Mutations in an antibody Fv modelled against staphylococcal VraC

The antibody Fv covered a surface of the Staphylococcus protein VraC made up of strands, neighboring loops and a small part of a helix. This surface mixed aromatic and aliphatic side chains with charged and polar ones.

Target sequence: MPSYSNLGPEDVEQQWVHFDEGEVERYRMLIGDVDDGSRSVPVLYCARLWPEFDLFQAINGQELKLRETNVEQNLTLDVHRRYLAELRVLNVRQIRHFSKYQLQLVLYEEGQLAVTIQQTFVKEVRE

Starting design: VH: QVQLVQSGAEVKKPGASVKVSCKAFGYTFTKFYIHWVRQAPGQGLEWVGWIDPGDGETNYAQKFQGRVTMTRDTSISTAYMELSRLRSDDTAVYYCARNSRYTPALDIWGQGTMVTVSS VL: DIQMTQSPSSVSASVGDRVTIACRASESVNSVLNWYQQRPGKAPQLLIYAASSLQSGVPSRFSGSGSGTDFTLTINSLQPEDFATYYCQQHITRTSTFGGGTKLEIK

Predicted complex (target, then binder):
Amino acid sequence: MPSYSNLGPEDVEQQWVHFDEGEVERYRMLIGDVDDGSRSVPVLYCARLWPEFDLFQAINGQELKLRETNVEQNLTLDVHRRYLAELRVLNVRQIRHFSKYQLQLVLYEEGQLAVTIQQTFVKEVRE
Amino acid sequence: QVQLVQSGAEVKKPGASVKVSCKAFGYTFTKFYIHWVRQAPGQGLEWVGWIDPGDGETNYAQKFQGRVTMTRDTSISTAYMELSRLRSDDTAVYYCARNSRYTPALDIWGQGTMVTVSS
Amino acid sequence: DIQMTQSPSSVSASVGDRVTIACRASESVNSVLNWYQQRPGKAPQLLIYAASSLQSGVPSRFSGSGSGTDFTLTINSLQPEDFATYYCQQHITRTSTFGGGTKLEIK
């Protein structure tokens, strides 16, 4: 179990995840996406998985700001499938009163790489 | 304290069914998968399947498909494994275990339930 | 299903020895590989998860390495309590499989 105060490179969390069809439909409506009749999950919807991970919760808060997102999708995501999700800390930097976190989320479908999402967060560290 | 407590030993005849229980303590039952793993005397570990206690979804090893049923009762934080049409080679210790928060690894194990199938 | 092959099936060693146990997967499991210790008459206990991460409370003499298909568990400076059977396990797909086990015995 990672310590919230000791988050650093190579810390990793893996969980089985799945996507709720109703929640995905609501997300599509919010972003104005046209449903093509498929059961596919928009790849950026995966960013809503971060709160399921203790690694992310260790830095989460009002002062956490998203700076950058990079996405690679190799397979279509389906609401009826379960995926092995791996969240990994790639880098942690301290810059004056800020901490910079680079996190990577990977989803596997039956062992095959489906999606890679890297996000960079900045958090103001007071005191 | 986090633990899994299983029901007691069972002796069954070939053709019968057995239902083993696994009660969870000290954590939110619906947040972790429950796996079942068996071990025949003198043999290695064999994965039977898992259940997601949150929604009741299951997944079984192909060898057990059609003979095993995994269920749960969230009101008493208890998982069950039922194995039907028992054969003598089903004689084993049956473990329940939960996955880790950090990986689909089994970090908490029950004490095991001996199931003996003999005529 | 992904087959997991452990070697050796047994090994004899003395207290203080360095022991290495291998596990090979029939196809890539990336880093989704776990190691368990089982003492006689006891339930297995998790030692290593995600190929190389030590479970809380596991002594630092245990280490795991590898990715993809080839993995090793190393015990440095073997202690009396380490004589047990060791299993690897993959769970990168919906089904999980264990290796056949490696029994570590006192020489």

Every structure described here, and every gain, loss or lack of change in affinity, was estimated by computation rather than measured. Binder residues carry the prefix VH or VL and are numbered sequentially along each chain, while residues without a prefix belong to VraC. Each variant was made from and compared with the running best, initially the starting design.

The mutation VH D52->N gave a poorer predicted binder. The aspartate, in CDR-H2, had formed a salt bridge with the target loop residue R82, as had VH D55 and VH E57. The variant could not be placed reliably on the target, but because asparagine keeps roughly the shape of aspartate without its charge, the result suggested that the charge mattered.

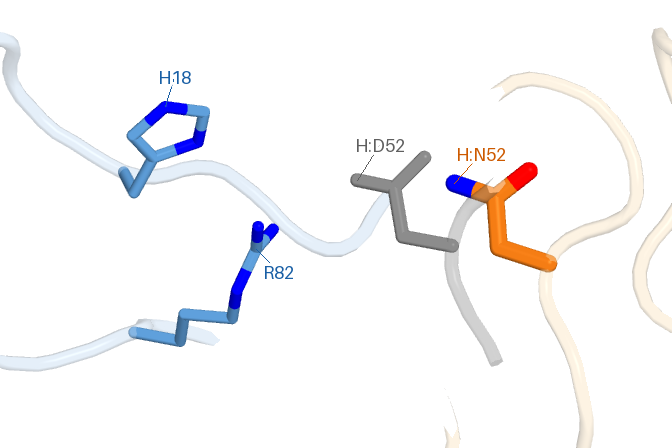
VH D52->N is shown near H18 and R82, with the old side chain in gray, the new one in orange and target residues in blue. These views use one predicted model apiece and draw its polar contacts as dashes; the text goes by what most predictions agree on, which may be fewer bonds.

With VL N30->S, VL V32->L and VL I92->M together, predicted affinity decreased. In CDR-L1, VL N30 had hydrogen-bonded to and rested against Y108, and VL V32 had touched L84. VL I92, in CDR-L3, had lain against Y108 and G111. The longer leucine and methionine may have fitted this patch less well, although the new arrangement was uncertain and no mutation was tested alone.

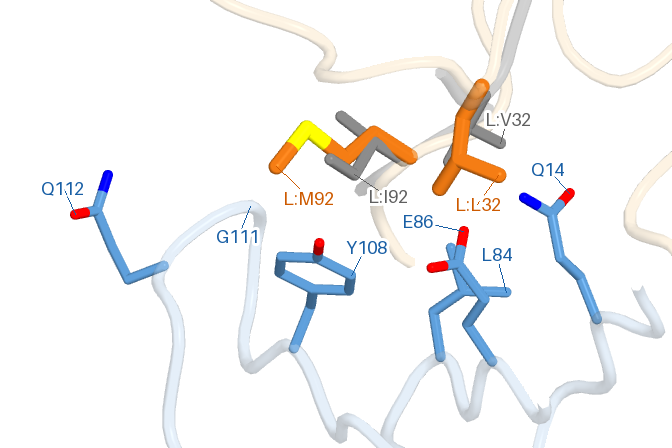
VL I92->M and VL V32->L are overlaid on the earlier pose near L84, Y108 and G111.

The variant carrying VL T93->W was expected to be a weaker binder. This CDR-L3 threonine had sat against E110 in a target loop. No dependable structure showed where the tryptophan went, but its large ring may have been hard to accommodate there.

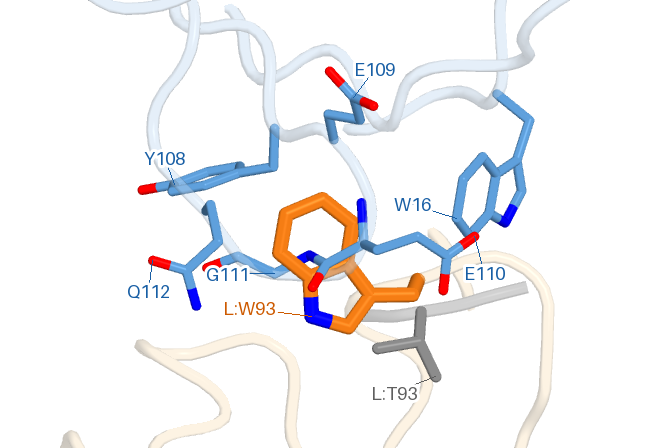
VL T93->W is overlaid on the earlier pose beside W16 and the target segment from Y108 to Q112.

Combining VH D52->R, VH P104->S and VL S31->G decreased predicted affinity. The original residues had supplied, respectively, a salt bridge to R82, CDR-H3 packing against Q14 and L84, and a hydrogen bond to E86. An arginine facing R82 would plausibly be repelled, and removing proline or adding glycine can loosen a loop. With the variant's binding geometry unresolved, these explanations could not be separated.

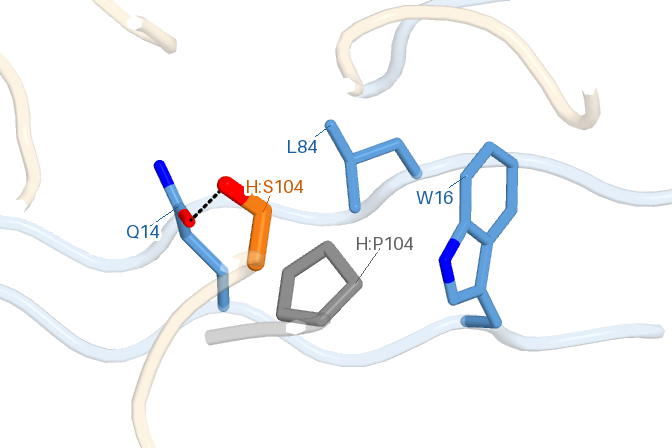
VH P104->S is shown with target residues Q14, W16 and L84.

The CDR-L3 mutations VL H91->K, VL I92->V and VL R94->Y produced a poorer predicted binder. VL H91 had packed against W16, VL I92 had met Y108 and G111, and VL R94 had contacted E110, including through a backbone hydrogen bond. The new contacts could not be assigned. Losing a flat ring beside W16 and shortening the isoleucine were both possible costs.

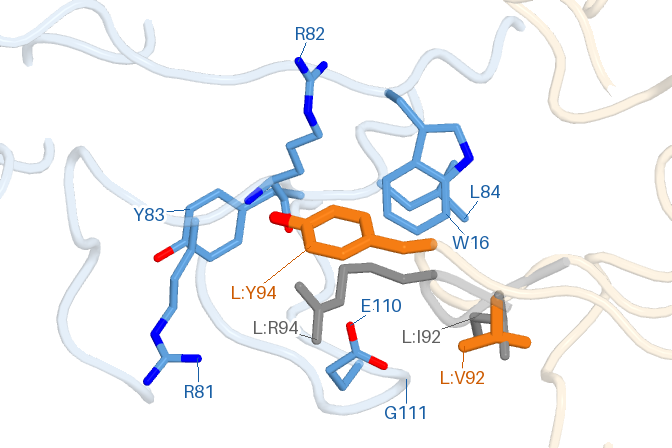
VL R94->Y and VL I92->V are superimposed on the earlier pose near W16, R82, L84, E110 and G111.

A variant with VH Y33->H, VL A50->G and VL I92->V was expected to bind more weakly. VH Y33, in CDR-H1, had linked two target residues by leaning on W16 and hydrogen-bonding to R82, whereas VL A50, in CDR-L2, had only grazed V12 and Q14. All the replacements were smaller, so reduced packing was a reasonable inference, though there was no trustworthy model of the complex to confirm it.

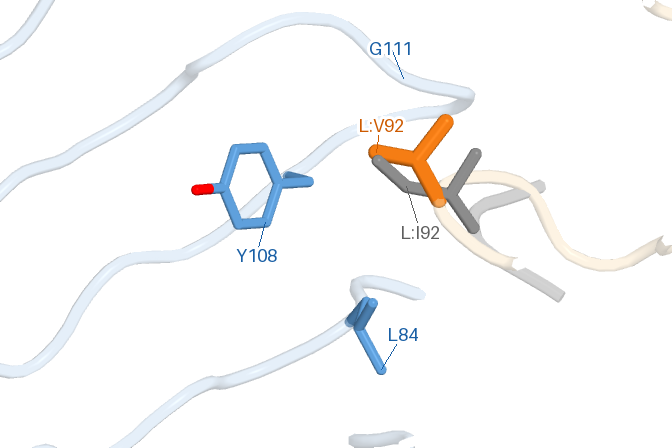
VL I92->V is shown with target residues L84, Y108 and G111.

When VH Y33->N was combined with VL A50->V and VL H91->W, predicted affinity decreased. Both VH Y33 and VL H91 had touched W16. Asparagine lacks the ring and reach of tyrosine, while tryptophan and valine need more room than the residues they replaced. Either effect could have contributed, but the variant's position on the target remained unclear.

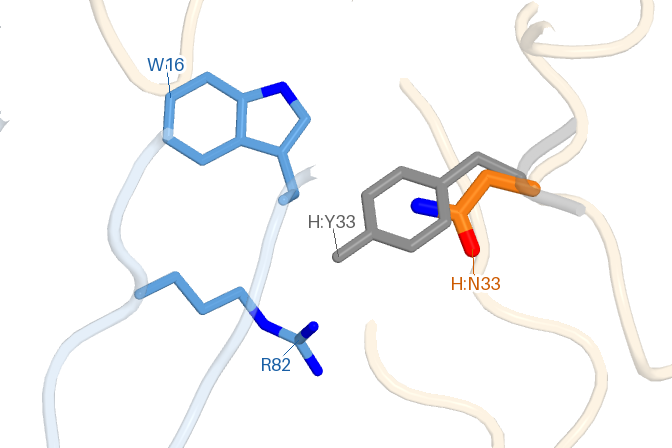
VH Y33->N is overlaid on the earlier pose next to W16 and R82.

The mutation VH T103->S gave a far better predicted binder, which became the running best. The CDR-H3 threonine had made a backbone-to-backbone hydrogen bond with the strand residue Q14, along with side-chain packing and hydrogen bonding. Serine kept only the backbone bond, so the contacts did not explain the large gain. Removing the threonine methyl group may have let the loop settle against the strand with less strain.

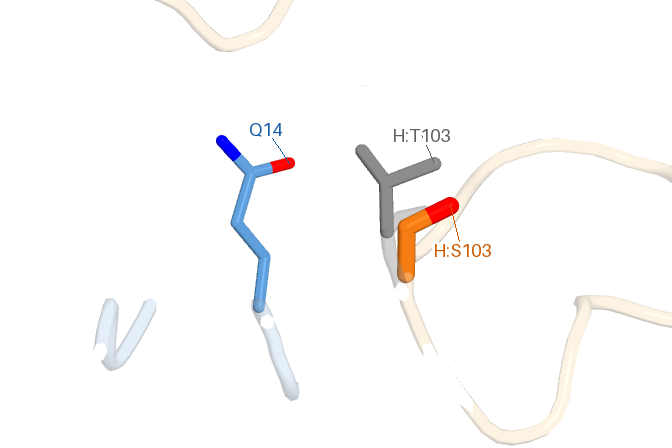
VH T103->S is shown with target residue Q14.

With VL V32->S, predicted affinity was essentially unchanged, and the mutation was not kept. Valine had packed against Q14 and L84, which serine only brushed. Elsewhere, VL S31 lost hydrogen bonds to Q14 and E86, while VH S103 gained one to Q14 and VL H91 gained contact with L84. These shifts may have offset one another.

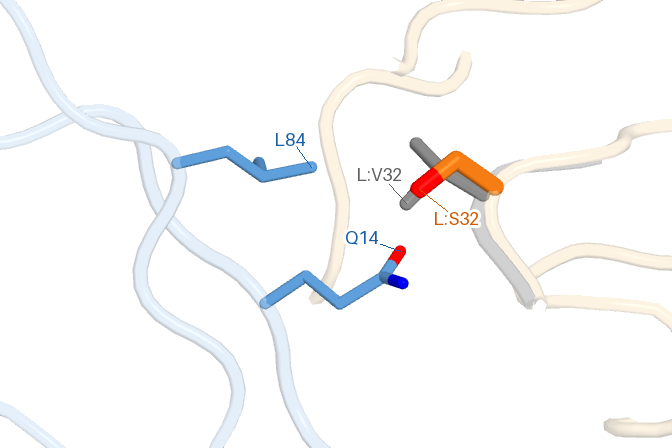
VL V32->S is shown with target residues Q14 and L84.

The combination of VH D55->W, VL V32->Y and VL T93->H was expected to be a much weaker binder. It removed an acidic partner of R82 and introduced rings where compact side chains had met Q14, L84 and E110. Lost charge pairing and crowding were both plausible, although no reliable pose emerged to distinguish them.

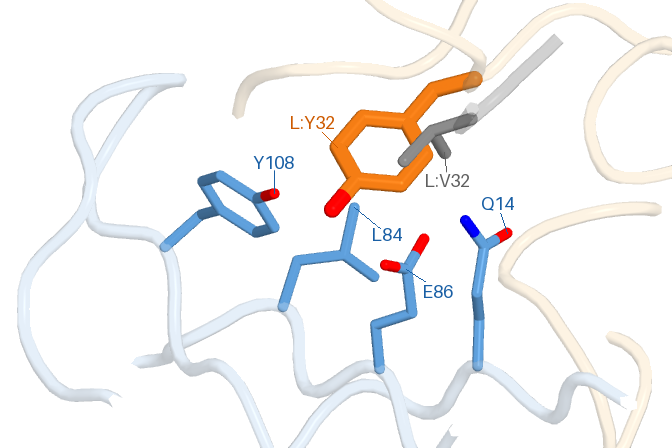
VL V32->Y is shown among Q14, L84, E86 and Y108.

After VL S53->T, predicted affinity increased, and the mutation joined VH S103 in the running best. Serine and threonine at this CDR-L2 position both made only marginal contact with the strand residue V12, leaving the improvement unexplained. The branched side chain might have steadied the local backbone.

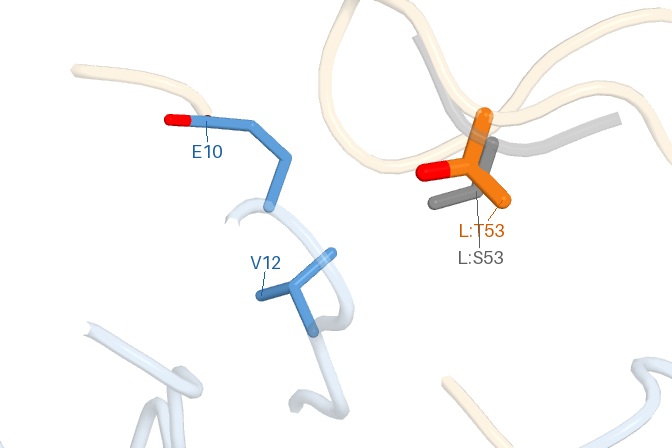
VL S53->T is shown near E10 and V12.

Together, VH Y33->V, VH Y102->V and VL T93->K gave a far poorer predicted binder. VH Y102, in CDR-H3, had spread across M1, P2, Y4, E13 and D54 while its backbone paired with that of Q14. Valine could hardly cover the same area, nor could it reproduce the hydrogen bond from VH Y33 to R82. The lysine offered a possible partner for E110, but the complex was too uncertain to show such a pairing or to apportion the loss.

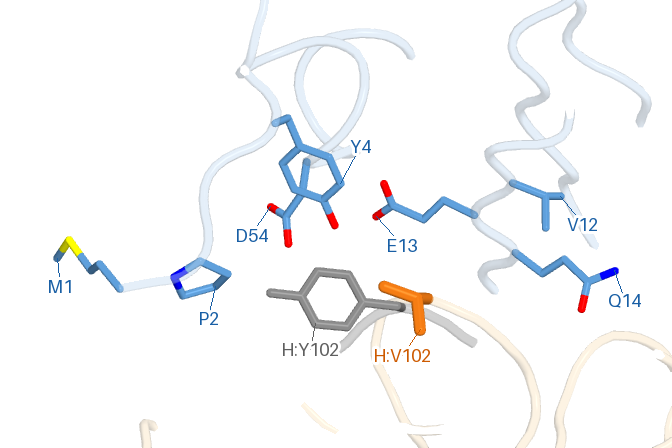
VH Y102->V is shown with M1, P2, Y4, E13, Q14 and D54.

The variant with VL S56->F was about as good a predicted binder as the running best, which was retained. The CDR-L2 serine had touched M1 and hydrogen-bonded to its backbone. Phenylalanine kept the packing without the bond, and VH Y102 lost its contact with Y4. Those interactions were perhaps minor, or the larger ring compensated for them.

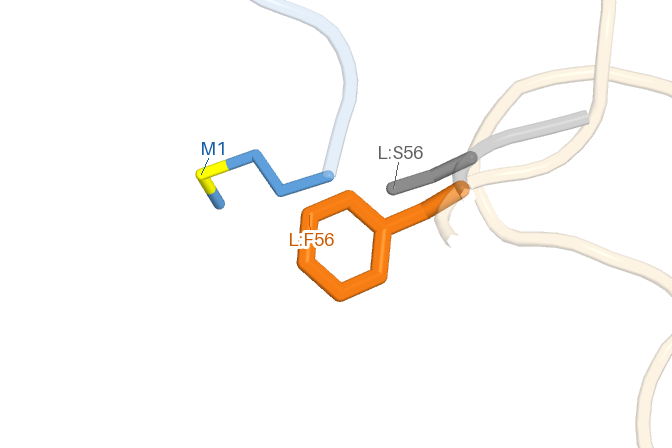
VL S56->F is shown beside target residue M1.

Introducing VL H91->M, VL I92->Q and VL T93->N decreased predicted affinity sharply. These consecutive CDR-L3 residues had lain against W16, Y108, G111 and E110. Their replacements could not be located with confidence. Exchanging a ring and a branched hydrophobic residue for more flexible side chains may have spoiled the fit of the loop.

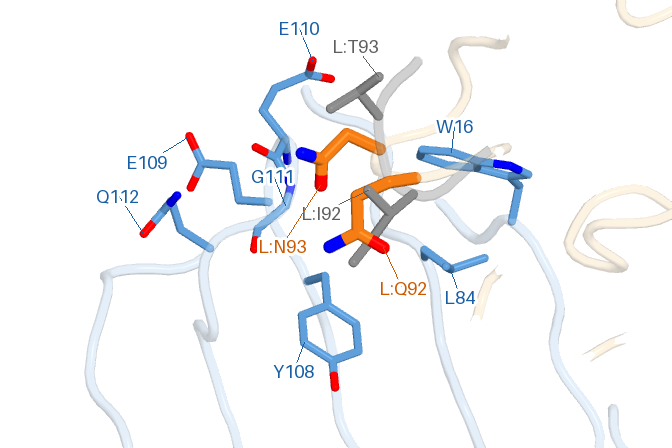
VL I92->Q and VL T93->N are superimposed on the earlier pose near W16, Y108, E110 and G111.

The variant combining VH D107->A, VL N30->A and VL R94->T was expected to be a stronger binder and became the running best. VL T94 preserved the arginine's packing against W16 and E110 and its backbone hydrogen bond to E110, and added a side-chain hydrogen bond to that glutamate. VL A30 still touched Y108 without the asparagine's hydrogen bond, and VL S31 lost a hydrogen bond to Q14. Neither residue at VH position 107, in CDR-H3, contacted the target consistently. The added bond to E110 may have helped, but no single mutation could be credited.

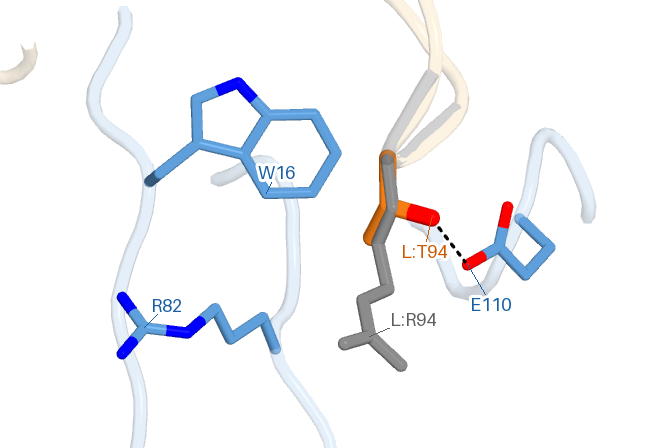
VL R94->T is shown with W16, R82 and E110.

The best design overall carried VH T103->S, VH D107->A, VL N30->A, VL S53->T and VL R94->T. It was a far better predicted binder than the starting design, and its interface was modelled with confidence.

Final design: VH: QVQLVQSGAEVKKPGASVKVSCKAFGYTFTKFYIHWVRQAPGQGLEWVGWIDPGDGETNYAQKFQGRVTMTRDTSISTAYMELSRLRSDDTAVYYCARNSRYSPALAIWGQGTMVTVSS VL: DIQMTQSPSSVSASVGDRVTIACRASESVASVLNWYQQRPGKAPQLLIYAASTLQSGVPSRFSGSGSGTDFTLTINSLQPEDFATYYCQQHITTTSTFGGGTKLEIK

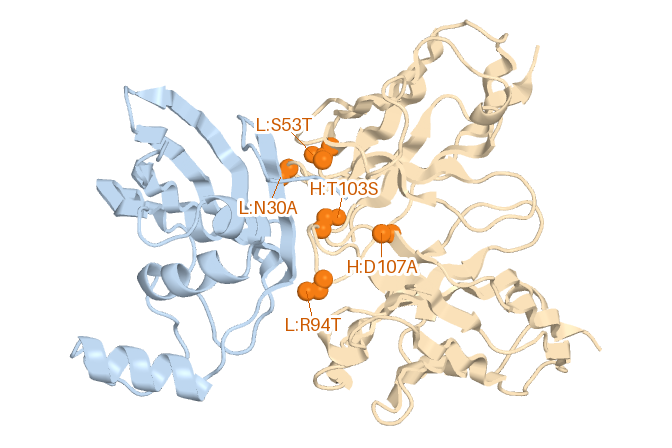
The whole final complex is shown with the target in pale blue, the binder in pale orange and the side chains that differ from the start as orange spheres.

Overall, the predictions favored a binder that surrounded R82 with the acidic VH D52, VH D55 and VH E57 and the aromatic VH Y33 and VH W50. They favored rings at VH Y33 and VL H91 against W16, a broad aromatic side chain at VH Y102 across the target's N-terminal residues, and a salt bridge from VH R101 to D54. CDR-H3 paired its backbone with Q14, with serine strongly preferred to threonine at VH position 103, while VH P104 and VL I92 supplied nonpolar packing against L84 and Y108, respectively. Threonine was preferred to serine at VL position 53, and the best design presented threonines to E110 from VL positions 93 and 94.

Serine at VL position 32 and phenylalanine at VL position 56 were tolerated without benefit. The predictions disfavored replacing VH D52 with neutral asparagine and placing a bulky tryptophan at VL position 93. They also disfavored variants that replaced the interface tyrosines, enlarged VL V32, or altered VL H91 or VL I92, although that evidence came only from combined mutations.